The binder, an antibody Fv, covers a surface of a glutaredoxin family protein made up of an exposed, tryptophan-bearing loop, the edge of a β-strand and neighbouring helices rich in acidic residues. All structures and binding outcomes described here are computed, not measured.

Target sequence: MVNAMASLTLYGRAWCHLCDDMRTALAPLLAEYGAQLEVIDIDADPSLEARYNDWVPVLVHEGVELCHYHLDEARVRAALAGHHATPPR

Starting design: VH: QVQLVQSGAEVKKPGSSVKVSCKASGGTYNIRNVGWVRQAPGQGLEWVGSVKSSRGGANYARKFQGRVTITADKSSNIAYMELTSLRFEDTAVYYCARFLFRMIITDDDRLFIYFGVWGQGTTVTVSS VL: QSALTQPPSASGSPGQSVTISCTGTYNDIGRYGSVSWYQQHAGKVPKLMIFEVNKRASGVPDRFSGSKSGNTASLTVSGLQAEDEADYYCSSATDSDWYIVFGGGTKLTVL

Co-folded model of the target and the binder:
């Protein structure tokens, strides 16, 4: 119940236009599903930089990439709707 | 290895302006994540401001609001801090530093931010 | 002061442990895990030692450790060595939009 909040991970950077756009587009979805977003600076970890440098922003749920560069709302809604404790809209 | 190299020392009159540069080099580093911290003689570290967003956003400590502008040029990998209407108490070493971050966004955002790489400092002396 | 509060000085003999405190409020240290610690030798640039309360920066020896309890963070230097003589600053994010605050600094003297 209270411990089953859905969580998305956004691999991104500061001063990243596409990263800012994806965060902005996610906001109403996060509110609708009662989900949280963790934003990780890939420049803080060399392995993340090596993996994601050319692809940021990359949105991930439970280890699975949902989209990169631009938000795929349908993929995000499907992932959040499948999470067993997501608050109702 | 990422390095930050700052412009040379400046001597300025009260009421004038100074623009300090900070060039990033090494690796694939971009000048995106730069903050500015100053240290007056015999005093502690004081945050001046940081670049925040690609849409030209920067945040400034309240005491500098209206007098400081922080910018960055991604094509040259140079960041700038300009401080106007200089006063004697603006005499300090000005550091640029690269910040790294992690955020948790819910109803109540959390930010984890720290300065991992520091420039050598630029001494600005305000005297008549 | 909007800054975090540190003792202005601390001292210890070689081989001893010294703890430096950093006190803020709920809206910075208490709530967030964003405390970092910087070492500055006289005439030198600051160097990151600890981030996110207790994580050591690359190359920082294990004798440097961080912790927090409530609104107070602590840096502990064990096995004190002469080269540890420096100024130490804590820092934290706050609940304001990307705002950073520093402590006033602690001069650590090795006796």
């Amino acid at each position: 119940m209270v411990n089953a909040m859905a969580s998305l991970t956004l691999y991104g950077r500061a001063w990243c236009h596409l990263c800012d756009d994806m965060r902005t587009a996610l906001a109403p979805l996060l509110a609708e599903y009662g989900a949280q977003l963790e934003v990780i600076d890939i420049d803080a970890d060399p392995s993340l930089e090596a993996r994601y440098n050319d692809w940021v922003p990359v949105l991930v749920h439970e280890g699975v990439e949902l989209c990169h560069y631009h938000l795929d709302e349908a993929r995000v809604r499907a992932a959040l709707a499948g999470h067993h404790a997501t608050p109702p809209r | 290895q990422v390095q930050l190299v700052q412009s040379g020392a400046e001597v300025k009159k009260p009421g004038s302006s100074v623009k300090v540069s900070c060039k990033a080099s090494g690796g694939t580093y971009n000048i995106r994540n730069v903050g500015w911290v100053r240290q007056a003689p015999g005093q502690g570290l004081e945050w001046v401001g940081s670049v925040k967003s690609s849409r030209g956003g920067a945040n400034y400590a309240r005491k500098f609001q209206g007098r400081v502008t922080i910018t960055a040029d991604k094509s040259s990998n140079i960041a700038y801090m300009e401080l106007t209407s200089l006063r004697f108490e603006d005499t300090a070493v000005y550091y640029c530093a690269r910040f790294l971050f992690r955020m948790i966004i819910t109803d109540d955002d959390r930010l984890f931010i720290y300065f991992g790489v520091w420039g050598q400092g630029t001494t600005v002396t305000v005297s008549s | 002061q909007s800054a975090l509060t540190q003792p202005p000085s601390a001292s210890g003999s070689p081989g001893q442990s010294v703890t430096i405190s950093c006190t803020g409020t709920y809206n910075d240290i208490g709530r967030y895990g964003s405390v970092s610690w910087y070492q500055q030798h006289a005439g030198k640039v600051p160097k990151l030692m600890i981030f996110e309360v207790n994580k050591r920066a690359s190359g920082v020896p294990d004798r440097f450790s961080g912790s927090k309890s409530g609104n107070t963070a602590s840096l502990t230097v064990s096995g004190l060595q002469a080269e540890d003589e420096a100024d130490y600053y804590c820092s934290s994010a706050t609940d304001s939009d990307w705002y950073i605050v520093f402590g006033g600094g602690t001069k650590l003297t090795v006796l």

The prefixes H: and L: denote the binder's heavy and light chains, and unprefixed residues belong to the target. Numbering is sequential along each chain and follows no antibody scheme. Each variant is built on and compared with the working design, the best so far.

The first variant, H:Asn33Arg + H:Arg102Ile, replaces a CDR-H1 hydrogen bond donor to Asp41 and a CDR-H3 arginine salt-bridged to Glu38. Our model suggests that it severely hinders recognition of the target. No reliable binding geometry emerges. Arginine may be too long for position 33, and isoleucine cannot pair with a carboxylate, but their effects are not separated.

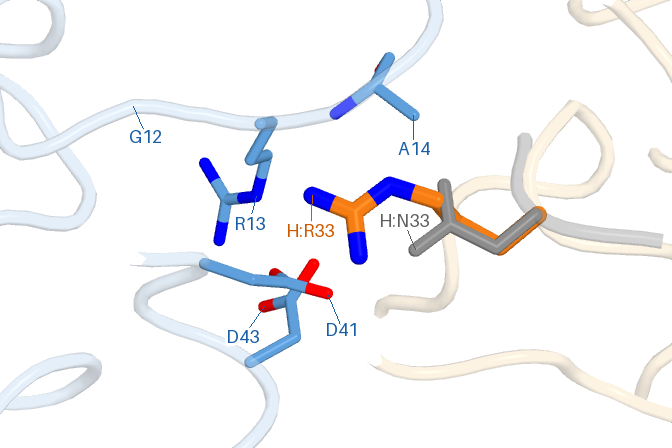
H:Asn33Arg laid onto the earlier pose near Arg13, Ala14, Asp41 and Asp43, with the old side chain gray, the new one orange and target residues blue. In every panel, a dashed line is a polar contact in that particular model; a bond that most other predictions lack is treated as absent in the text.

H:Thr28Lys + H:Asn33Pro alters CDR-H1 residues that hydrogen-bond to Glu49 and Asp41, respectively. Predicted affinity improves, and this becomes the working design. H:Lys28 finds no stable partner, whereas H:Pro33 rests against Ala14 and Trp15. A compact nonpolar ring plausibly suits this loop, outweighing the lost hydrogen bonds.

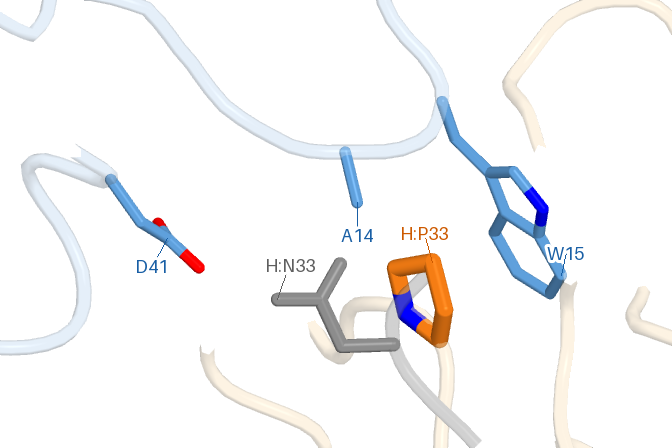
H:Asn33Pro with Ala14, Trp15 and Asp41.

H:Tyr29Phe + H:Pro33Phe + H:Ser54Asn changes the tyrosine lying against Glu49, the new proline, and a CDR-H2 serine that touches Trp15 and hydrogen-bonds to Cys16 and Asp20. The model expects binding to fall sharply. It cannot place the variant confidently, so crowding by the larger residues at 33 and 54 is only a possible cause.

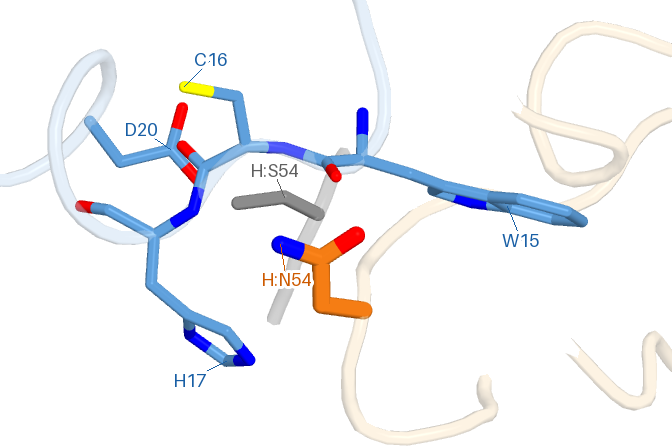
H:Ser54Asn laid onto the earlier pose beside Trp15, Cys16, His17 and Asp20.

H:Ser54Leu + H:Arg98His + H:Arg102Met replaces the same serine and the CDR-H3 arginines that contact Asp43 and Glu38. This variant is predicted to associate far less readily than the working design. The binder adopts a different pose, with H:Leu54 against Met5 and Gln36, H:Met102 backbone-bonded to Ala35 and Leu37, and H:His98 disengaged. Losing polar partners for several acidic residues at once may undermine the original arrangement.

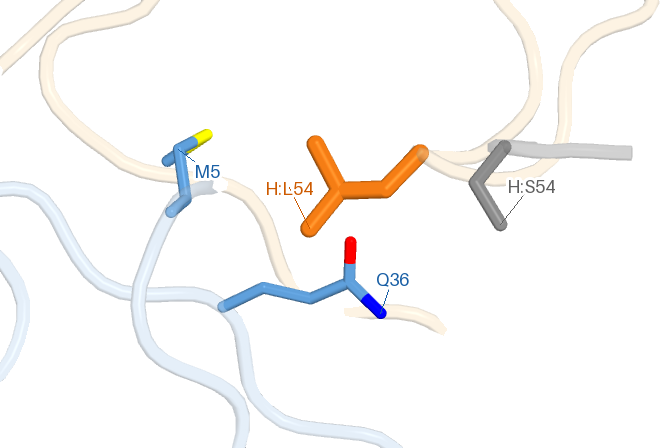
H:Ser54Leu with Met5 and Gln36, the old binder laid onto the new pose.

H:Val51Ser + H:Met103Arg involves a CDR-H2 valine against Trp15 and a CDR-H3 methionine that meets Val39 through both side chain and backbone. These mutations should make binding weaker, according to the prediction. H:Arg103 keeps the backbone bond but loses the packing and approaches the like-charged Arg23. H:Ser51 still touches Trp15, though with less nonpolar surface. Either change could be responsible.

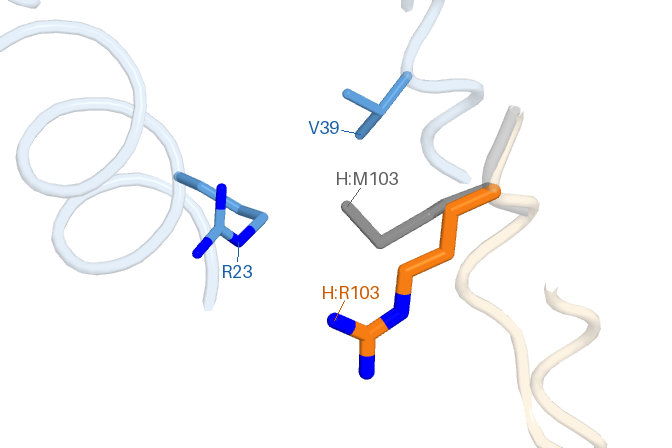
H:Met103Arg with Arg23 and Val39.

H:Tyr29Phe + H:Ser53Val + H:Leu100Val changes the tyrosine at Glu49, a CDR-H2 serine grazing Trp15, and a CDR-H3 leucine against Asp43 and Ala44. Our model suggests that the combination enhances recognition, and it becomes the working design. H:Val53 packs against Ala14 and bonds backbone to backbone with Trp15, to which H:Lys52 also gains a backbone hydrogen bond. H:Val100 additionally reaches Asp41, while H:Phe29 only skims Glu49. The compact valines may let the loops seat more closely.

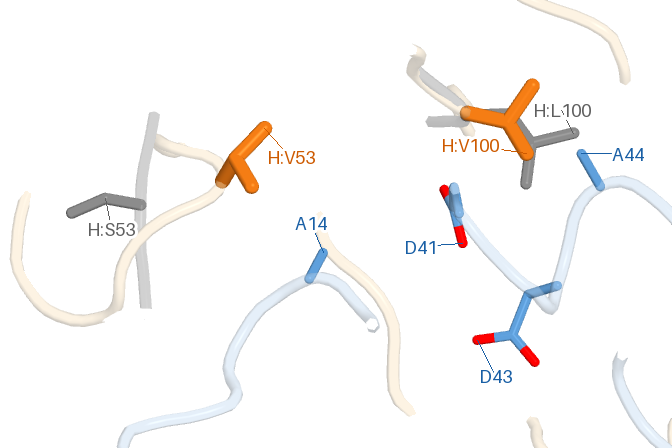
H:Leu100Val and H:Ser53Val with Ala14, Asp41, Asp43 and Ala44.

H:Arg32Tyr + H:Thr106Ser replaces a CDR-H1 arginine that forms salt bridges with Asp41 and Asp43 but lies near Arg13, and a CDR-H3 threonine against Gln36. Predicted affinity is essentially unaltered, and neither mutation is kept. H:Tyr32 touches Asp43 and hydrogen-bonds to Glu49, while H:Ser106 stays on Gln36. The new bond and relief of repulsion from Arg13 may offset the lost salt bridges.

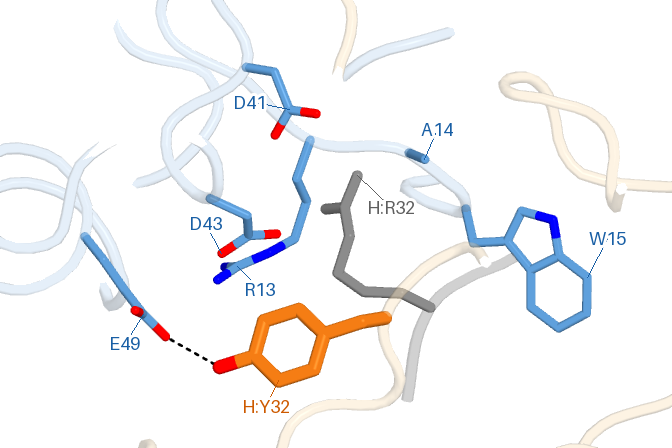
H:Arg32Tyr with Arg13, Asp41, Asp43 and Glu49.

H:Arg32Tyr + H:Pro33Trp + H:Ile104Gly changes that arginine again, the proline against Ala14 and Trp15, and a CDR-H3 isoleucine lightly touching Gln36 to Glu38. The model expects binding to fall steeply, and no dependable complex is obtained. Since H:Tyr32 is tolerated in the preceding variant, likelier causes are tryptophan's bulk at 33 or glycine loosening the segment that pairs with the target's strand.

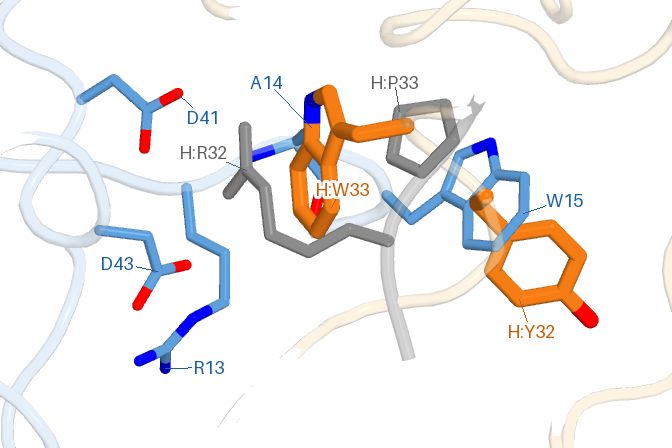
H:Pro33Trp and H:Arg32Tyr laid onto the earlier pose near Arg13, Ala14, Trp15, Asp41 and Asp43.

H:Phe29Tyr + H:Tyr114Arg restores the original residue at 29, where phenylalanine skims Glu49, and replaces a CDR-H3 tyrosine at the fringe of Ala44. The variant is predicted to associate more readily and becomes the working design. H:Tyr29 brushes Glu49 and Asn53, H:Arg114 remains marginal, and H:Arg102 gains packing against Glu38. These small changes do not clearly explain the gain, although added positive charge may suit the acidic surroundings.

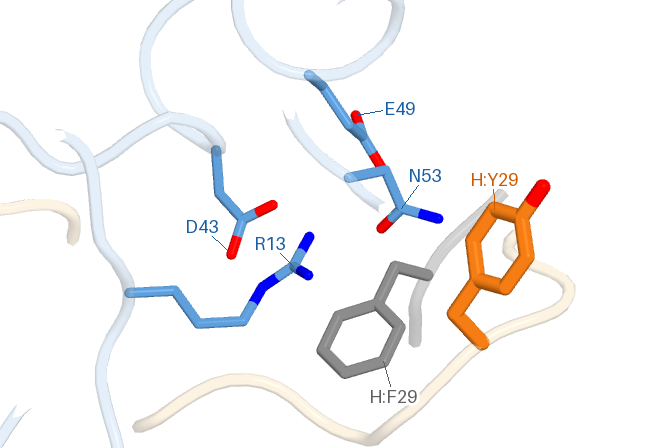
H:Phe29Tyr with Arg13, Asp43, Glu49 and Asn53.

H:Pro33Asn + H:Val100Leu returns the proline at Ala14 and Trp15, and the valine at Asp41, Asp43 and Ala44, to their starting identities. In the model, this makes binding weaker. H:Asn33 regains its hydrogen bond to Asp41 but leaves the tryptophan loop, and H:Leu100 no longer reaches Asp41. The H:Lys52 bond to Trp15 and the H:Val53 contact with Ala14 also disappear, suggesting that the loops fit cooperatively.

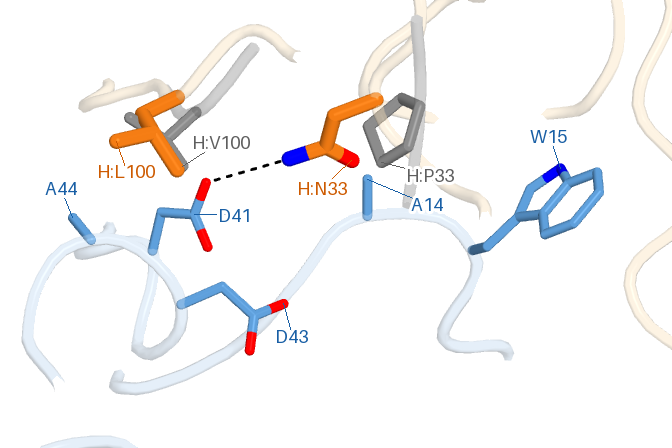
H:Val100Leu and H:Pro33Asn with Ala14, Trp15, Asp41, Asp43 and Ala44.

H:Lys52Phe + H:Val53Ile + H:Phe101Leu alters the CDR-H2 residues backbone-bonded to Trp15 and a CDR-H3 phenylalanine that spans Arg13, Ala14, Val39 and Asp41. Our model suggests that it greatly hinders recognition. H:Phe52 makes no lasting contact, H:Ile53 meets Arg13 and Ala14 without bonding to Trp15, and H:Leu101 only grazes the strand. The loss probably reflects weaker attachment to both loop and strand.

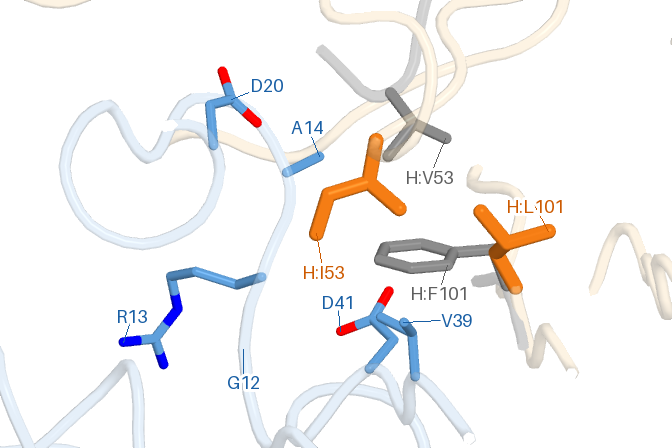
H:Val53Ile and H:Phe101Leu with Arg13, Ala14, Asp20, Val39 and Asp41.

H:Arg32Asn + H:Pro33Val + H:Val100Asn replaces the arginine, now paired with Asp43 and Glu49, the proline at the tryptophan loop, and the valine beside Asp41, Asp43 and Ala44. Computed affinity is about the same, so the working design stands. H:Asn32 disengages, H:Val33 preserves the packing on Ala14 and Trp15, and H:Asn100 hydrogen-bonds to Asp41 while touching Ala44. Position 33 therefore appears to need a small nonpolar residue, not specifically proline.

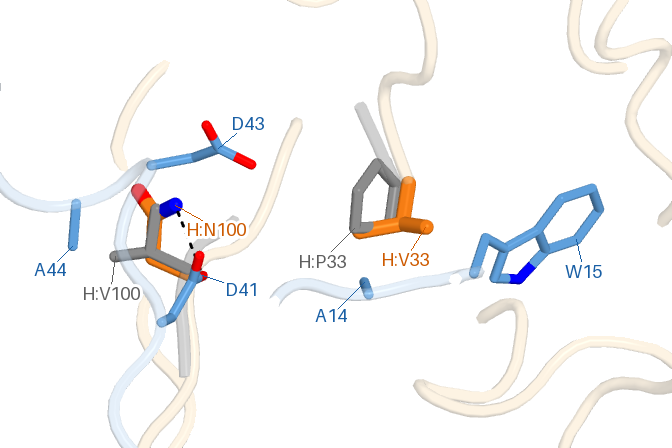
H:Val100Asn and H:Pro33Val with Ala14, Trp15, Asp41, Asp43 and Ala44.

H:Val51Met + H:Phe101Lys changes the valine against Trp15 and the phenylalanine between loop and strand. The model expects binding to fall. H:Met51 stays on Trp15, but H:Lys101 makes only glancing contact with Val39 and Asp41, and the packing of H:Arg102 and H:Ile104 against Glu38 is lost. A flexible, charged chain seems a poor substitute for the ring, though methionine may contribute.

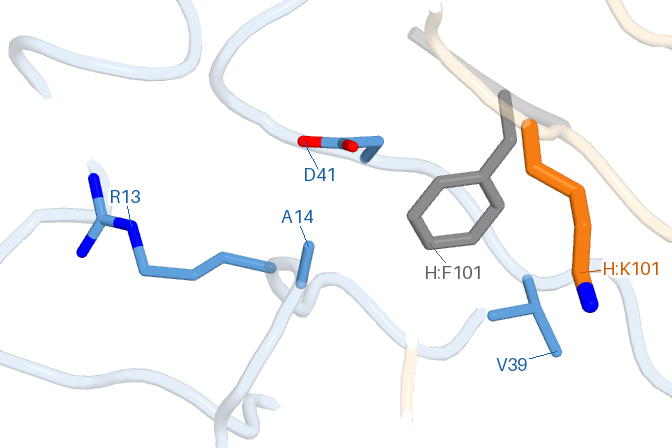
H:Phe101Lys with Arg13, Ala14, Val39 and Asp41.

H:Lys28Thr + H:Pro33Asn + H:Val100Leu reverts the unpartnered lysine together with the proline at Ala14 and Trp15 and the valine at Asp41, Asp43 and Ala44. The variant is predicted to associate less readily. H:Thr28 scarcely reaches Glu49, H:Asn33 bonds to Asp41, and H:Leu100 loses that aspartate. H:Lys52 and H:Val53 shed the same contacts as in the earlier double reversion, which points to positions 33 and 100 as the shared cause.

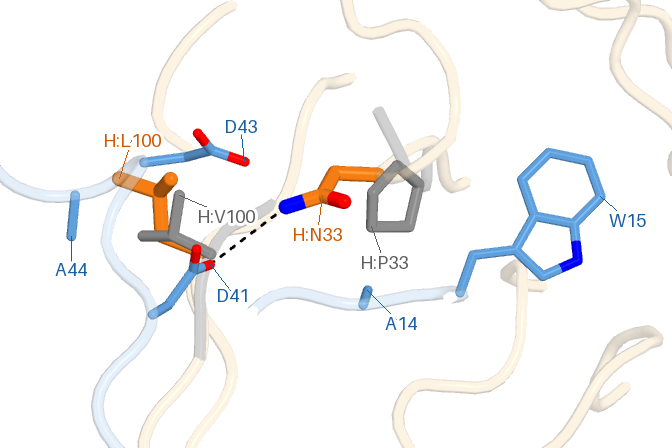
H:Val100Leu and H:Pro33Asn in the triple variant, with Ala14, Trp15, Asp41, Asp43 and Ala44.

H:Val51Asp + H:Phe99Trp + H:Phe101Leu replaces the valine against Trp15, a CDR-H3 phenylalanine just touching Asp41, and the phenylalanine spanning loop and strand. These mutations are expected to make binding weaker. H:Asp51 sets a charge against the indole, H:Trp99 has no consistent contact, and H:Leu101 again only grazes the strand. Every replacement of H:Phe101 accompanies a predicted loss, implicating its ring, although none is tested alone.

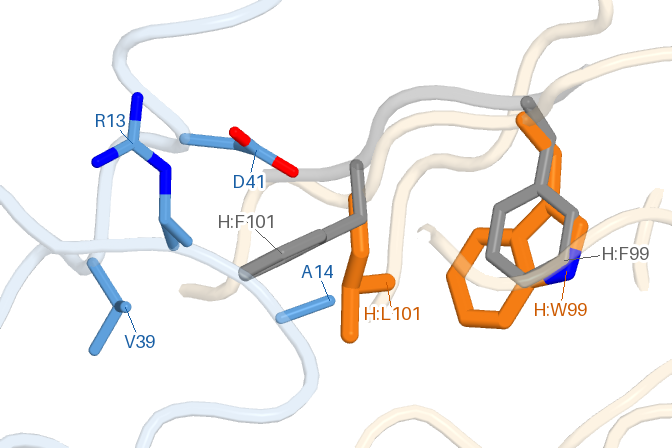
H:Phe101Leu and H:Phe99Trp with Arg13, Ala14, Val39 and Asp41.

The best design overall is the working design established by H:Phe29Tyr + H:Tyr114Arg. It differs from the start by H:Thr28Lys + H:Asn33Pro + H:Ser53Val + H:Leu100Val + H:Tyr114Arg. It is predicted to bind far better than the starting design, through a confidently modelled heavy-chain interface.

Final design: VH: QVQLVQSGAEVKKPGSSVKVSCKASGGKYNIRPVGWVRQAPGQGLEWVGSVKVSRGGANYARKFQGRVTITADKSSNIAYMELTSLRFEDTAVYYCARFVFRMIITDDDRLFIRFGVWGQGTTVTVSS VL: QSALTQPPSASGSPGQSVTISCTGTYNDIGRYGSVSWYQQHAGKVPKLMIFEVNKRASGVPDRFSGSKSGNTASLTVSGLQAEDEADYYCSSATDSDWYIVFGGGTKLTVL

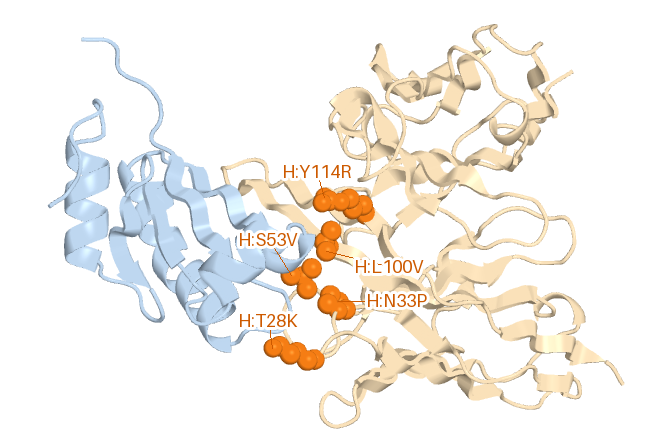
The final complex, with the target pale blue, the binder pale orange and side chains that differ from the start as orange spheres.

Against this target, the predictions favor enclosing Ala14 and Trp15 with compact nonpolar side chains: proline or valine at H:33 and valine at H:51 and H:53, supported by backbone hydrogen bonds from H:52 and H:53. Along the strand, they favor phenylalanine at H:101 to bridge to the loop, arginine at H:102 for Glu38, and hydrophobic residues at H:103 and H:105 that pair backbone to backbone with Val39 and Leu37. H:100 suits a compact residue, valine or asparagine, that reaches Asp41, while H:32 and H:106 appear more permissive.

Because the mutations come in groups, the changes to avoid are inferred. They are bulky residues at H:33, larger residues at H:54, polar ones at H:51, loss of the H:101 ring or the H:102 charge, and a positive charge at H:103 facing Arg23.